# Nanobody mutations against a bacterial copper monooxygenase domain protein

A patch that mixes aliphatic side chains, exposed strand backbone and charged loops poses a chemical problem: a binder must cover the greasy parts without burying polar groups that lack a partner. Here a nanobody faces such a patch on a bacterial copper type II ascorbate-dependent monooxygenase C-terminal domain-containing protein. All structures and binding effects are computed, not measured.

Target sequence: MYAASTVVFRIPPGKADYAVKAQHRFQRDGLLLSLQPHMHYRGKSFRYEAQYPDGRKELLLNVPDYDFNWQHKYVFAEPKWLPRGTTLRAIGVYDNSAANPYNPDPTKEVFFGLQSEEEMFIGYFGVIWNAPKSAAKD

Starting nanobody: EVQLVESGGGQVETGGSLRLSCQASGSTGSKYIFAWFRQRPGKEREFVATIIDEFGIETYGSSVKGRFTISRDNAKSTVYLQMNSLKPEDTAVYYCYAQNPFGFSWGQGTQVTVSS

Numbering is sequential along each chain, not by an antibody scheme. In the starting model, binder framework residues F37, R45 and F47 collectively cover target L31, P79, I128, A131 and P132. CDR2 supplies a salt bridge from D53 to target K73, while Y97 and Q99 in CDR3 hydrogen-bond to the target backbone. Each mutant is made from, and compared with, the best design so far, called the template.

## 1. Positions 50 and 101

Changing T to E at position 50 and P to K at position 101 brings a large predicted loss of binding, with no reliable pose. In the template, binder T50 in CDR2 rests on target L33 and I128, and P101 in CDR3 grazes target Y2. Burying a carboxylate against two aliphatic residues is plausibly costly, although the lysine may share responsibility.

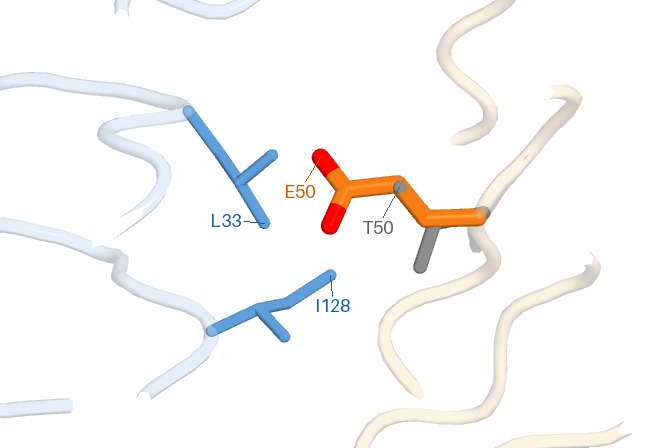
T to E at position 50, overlaid on the template pose near target L33 and I128, with the old side chain gray, the new one orange and target residues blue. Dashes in these pictures mark polar contacts in a single prediction; the text follows the consensus of the predictions, so the two can differ.

## 2. Positions 59 and 97

With T to D at position 59 and Y to F at position 97, predicted affinity sinks far below the template's, and the pose is uncertain. Binder T59 in CDR2 lies loosely beside target L33, F76, A77 and P79, mostly nonpolar company for an aspartate. Binder Y97 leans on target I128 and hydrogen-bonds to the W129 backbone; phenylalanine keeps the ring but lacks the hydroxyl. Either change could hurt.

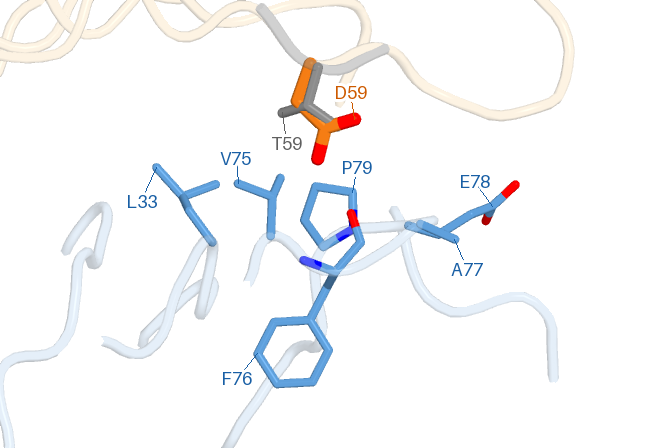
T to D at position 59, overlaid on the template pose near target L33, V75 and F76 to P79.

## 3. Position 102

F to P at position 102, in CDR3, is predicted to disfavor binding, and no dependable pose emerges. Binder F102 has no persistent contact with the target, so lost packing does not explain the result. Proline restricts the backbone and may alter the loop's shape.

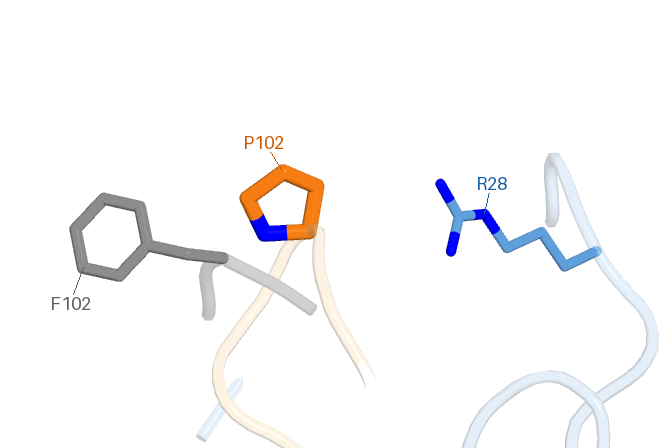
F to P at position 102, with target R28.

## 4. Position 33

I to W at position 33, in CDR1, makes predicted binding much weaker and leaves the binder's placement unresolved. Binder I33 only brushes target V127 and I128. Light contact need not mean spare room, and the indole is probably too large for this space.

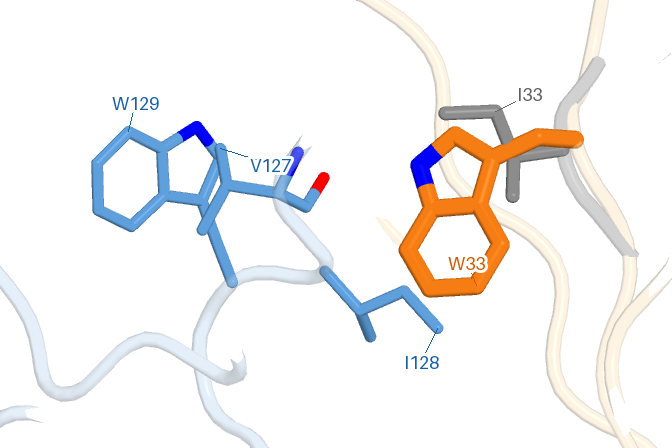
I to W at position 33, overlaid on the template pose near target V127, I128 and W129.

## 5. Positions 52 and 102

I to Y at position 52, together with F to P at position 102, renders the modelled binder stickier toward the target. In CDR2, the isoleucine's contact with target V75 gives way to tyrosine packing on target L33, while P102 just reaches target Y2. Binder I57, T59 and P101 also settle against target K73, P79 and Y2, respectively.

Since the proline alone is unfavorable in mutant 3, the tyrosine appears to make the difference, perhaps by seating the neighboring loops better. Both mutations enter the template.

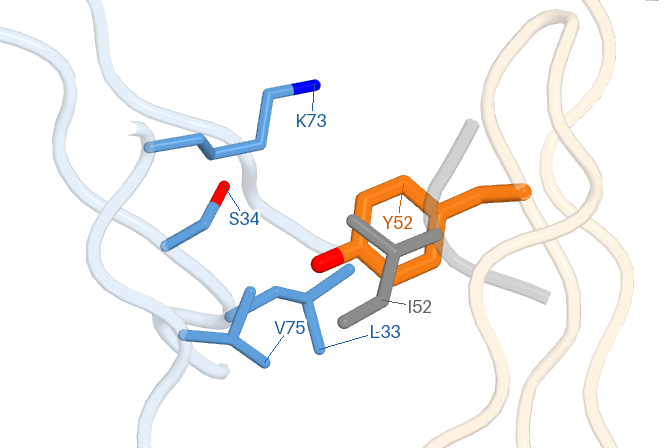
I to Y at position 52, with target L33, S34, K73 and V75.

## 6. Positions 52 and 59

Y to S at position 52 and T to S at position 59 produce a steep computed loss, without a trustworthy pose. The binder gives up the ring that covers target L33 and the methyl group of the threonine beside target P79. Both serines offer less nonpolar surface, a likely cause that cannot be apportioned between them.

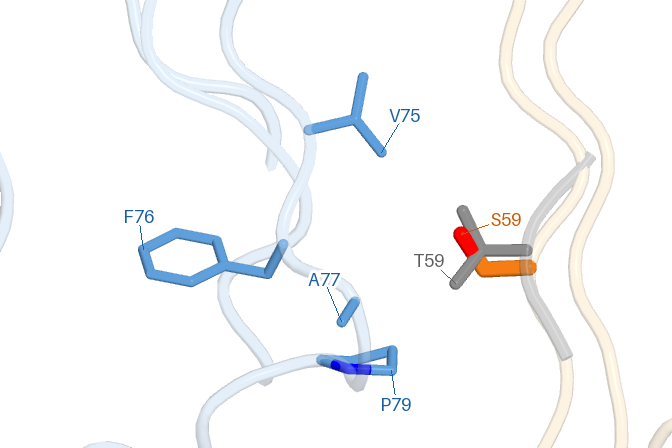
T to S at position 59, with target V75, F76, A77 and P79.

## 7. Positions 52 and 97

The mutant with Y to R at position 52 and Y to E at position 97 probably falls well below the template in affinity, and its pose is undetermined. The two binder tyrosines cover target L33 and I128, and Y97 also bonds to the target W129 backbone. Charged replacements would pay to shed water here while providing poorer hydrophobic cover.

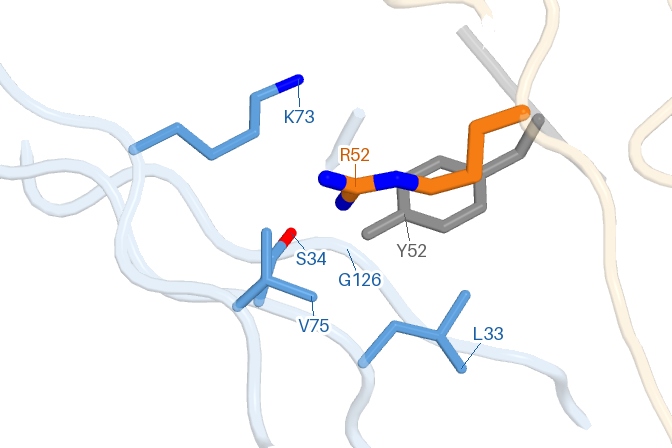
Y to R at position 52, overlaid on the template pose near target L33, S34, K73, V75 and G126.

## 8. Position 59

T to L at position 59 works against binding in the prediction. Binder T59 rests on target P79; leucine keeps that contact and adds target L33 and V75. The wider contact does not account for the decline. Threonine's compact, β-branched shape may simply fit better, which would also agree with the aspartate and serine mutants.

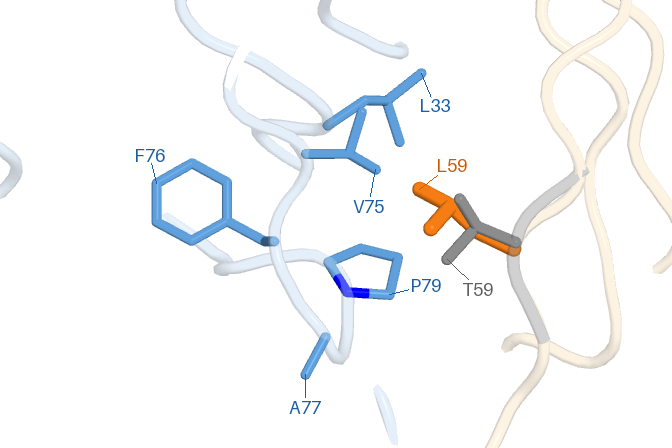
T to L at position 59, with target L33, V75, F76, A77 and P79.

## 9. Positions 52 and 97

Y to F at position 52 with Y to N at position 97 greatly weakens computed binding, and no pose is well supported. Phenylalanine could in principle still cover target L33. Asparagine, however, seems too short to reproduce both of binder Y97's roles, packing on target I128 and reaching the W129 backbone. The hydroxyl lost at position 52 may also matter.

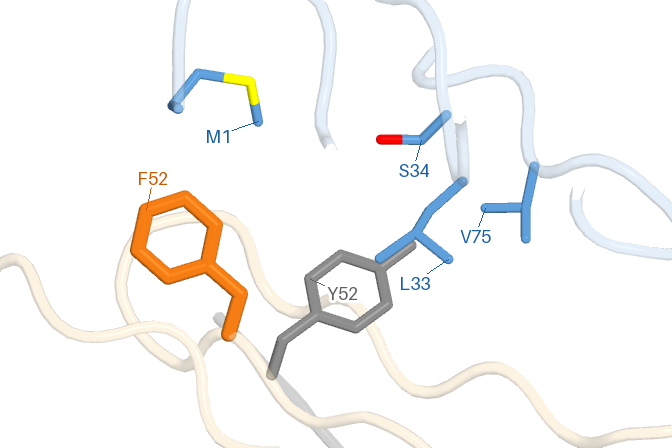
Y to F at position 52, with target M1, L33, S34 and V75.

## 10. Positions 33 and 104

I to F at position 33 and F to I at position 104 leave the binder far less sticky in the model, with its orientation in doubt. In the current template, binder I33 sits against target L33 and I128, and F104 in CDR3 against target R28 and N130. Crowding by a ring at position 33 would match mutant 4, but the second mutation prevents a firm assignment.

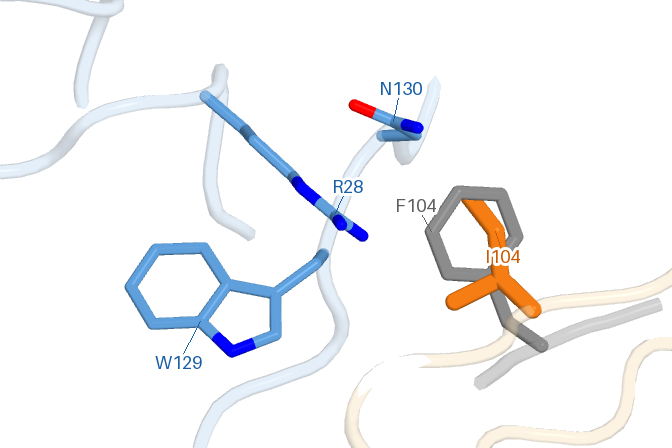
F to I at position 104, with target R28, W129 and N130.

## 11. Position 101

P to G at position 101 yields a predicted gain in complex formation. Binder P101 lies against target Y2, whereas glycine engages that residue through a backbone hydrogen bond. Removing the proline ring frees an amide NH and loosens the backbone, either of which could permit this bond. Although binder W106 loses contact with target P132, the mutant becomes the template.

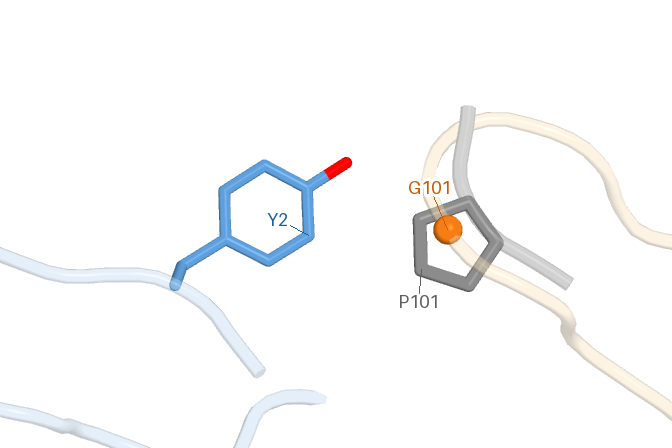
P to G at position 101, with target Y2.

## 12. Position 101

With G to F at position 101, expected affinity drops below the template's. The binder's backbone hydrogen bond to target Y2 is replaced by packing against it, and binder E46 parts from target A135. As with proline, side-chain contact seems worth less here than the close backbone approach that glycine allows.

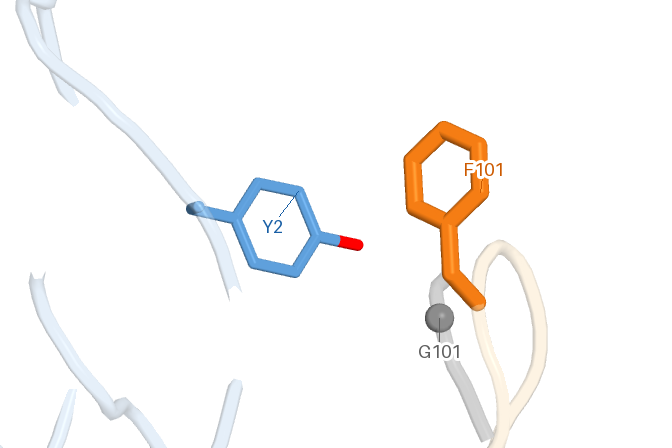
G to F at position 101, with target Y2.

## 13. Positions 50 and 52

T to V at position 50 and Y to F at position 52 strongly disfavor modelled binding. Binder V50 retains the contacts with target L33 and I128, but F52 shifts from target L33 to M1. Binder F55 now meets target M1 and forms a backbone hydrogen bond with K73. Meanwhile, binder D53 and I57 lose their salt bridge and packing with target K73, and E46 leaves target A135.

Each mutation removes a hydroxyl, so one or both of those groups may help hold CDR2 in position.

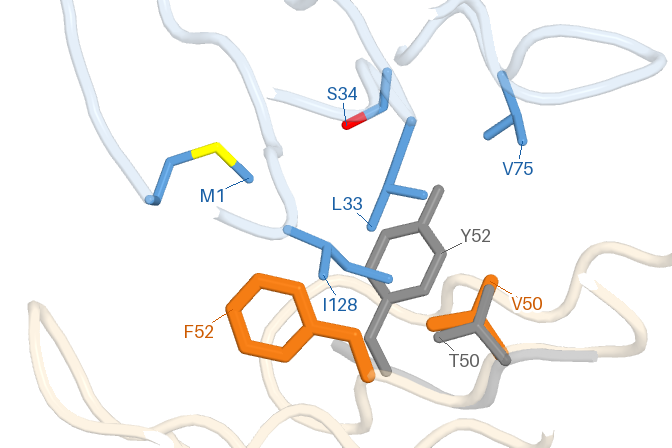
T to V at position 50 and Y to F at position 52, with target M1, L33, S34, V75 and I128.

## 14. Positions 97 and 102

Y to G at position 97 and P to S at position 102 make predicted binding much weaker, with no credible pose. Glycine deletes the binder side chain that spans target I128 and the W129 backbone. Binder P102 now forms a backbone hydrogen bond with target R28, which serine could also make, though from a less constrained loop. The two effects are not separated.

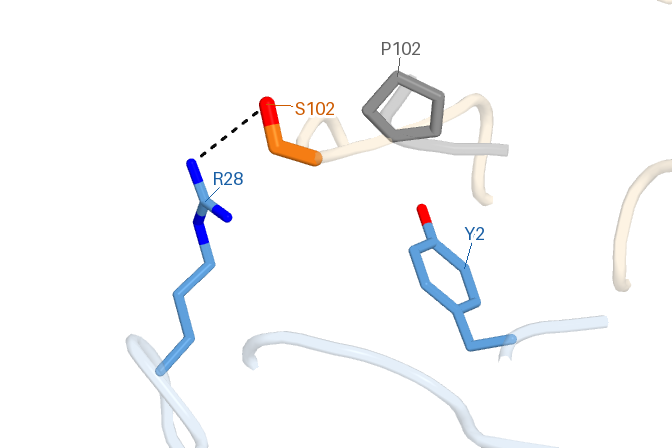
P to S at position 102, with target Y2 and R28.

## 15. Positions 55 and 104

F to E at position 55 and F to V at position 104 render the binder stickier in the prediction. Binder F55 in CDR2 has no lasting target contact, and its glutamate replacement lightly approaches target K73. Binder V104 only skims target R28, W129 and N130, where F104 packs on N130, and binder E46 loses target A135.

These contacts explain little. A negative charge near the lysine may help, as may less aromatic bulk at the polar rim, but neither mutation is tested alone. Both are kept.

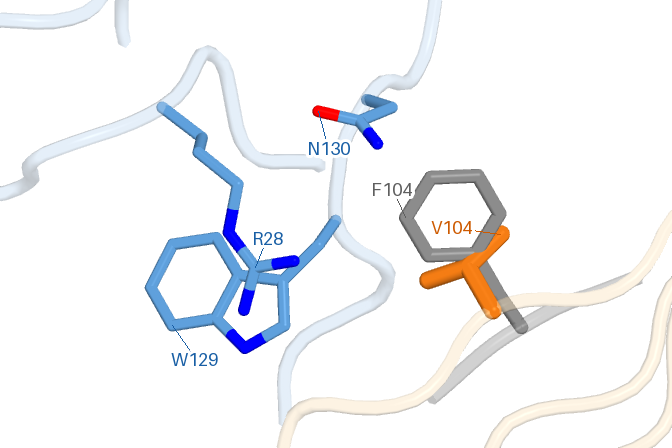
F to V at position 104, with target R28, W129 and N130.

## The resulting design

Mutant 15 is the best design overall, with a confidently modelled interface and far better predicted binding than the start. It carries Y52, E55, G101, P102 and V104.

Final nanobody: EVQLVESGGGQVETGGSLRLSCQASGSTGSKYIFAWFRQRPGKEREFVATIYDEEGIETYGSSVKGRFTISRDNAKSTVYLQMNSLKPEDTAVYYCYAQNGPGVSWGQGTQVTVSS

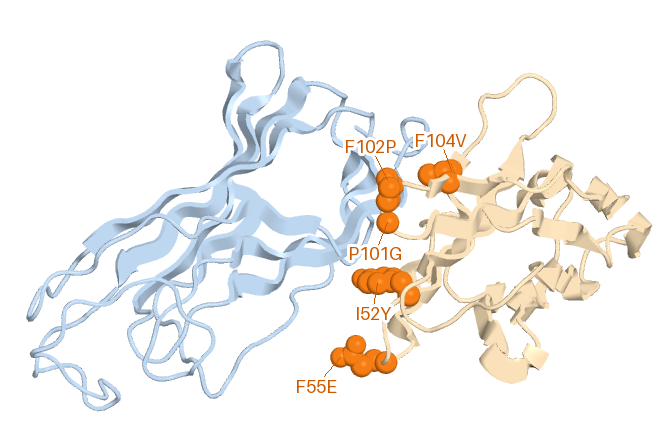
The final complex, with the target pale blue, the binder pale orange and side chains that differ from the start as orange spheres.

## What the target wants from a binder

The predictions favor closely fitted, uncharged cover over target L33 and I128, supplied by binder I33, T50, Y52 and Y97. Framework F37, R45 and F47 extend the interface over target L31, P79 and P132, although they are never varied. Beside target P79, threonine is preferred to leucine at binder position 59.

Polar contacts surround this core. Binder Y97 and Q99 bond to the backbone of the target's V127 to W129 strand, D53 pairs with target K73, and the backbones of G101 and P102 reach target Y2 and R28. Glycine is the favored residue at position 101, while proline at 102 succeeds only alongside Y52. Glutamate at 55 and valine at 104 are favored as a pair.

The predictions argue against aromatic bulk at positions 33 and 101, charges over the hydrophobic core, and replacing T50, Y52 or Y97, even conservatively. The evidence for those three residues comes from double mutants, so their individual weights remain uncertain.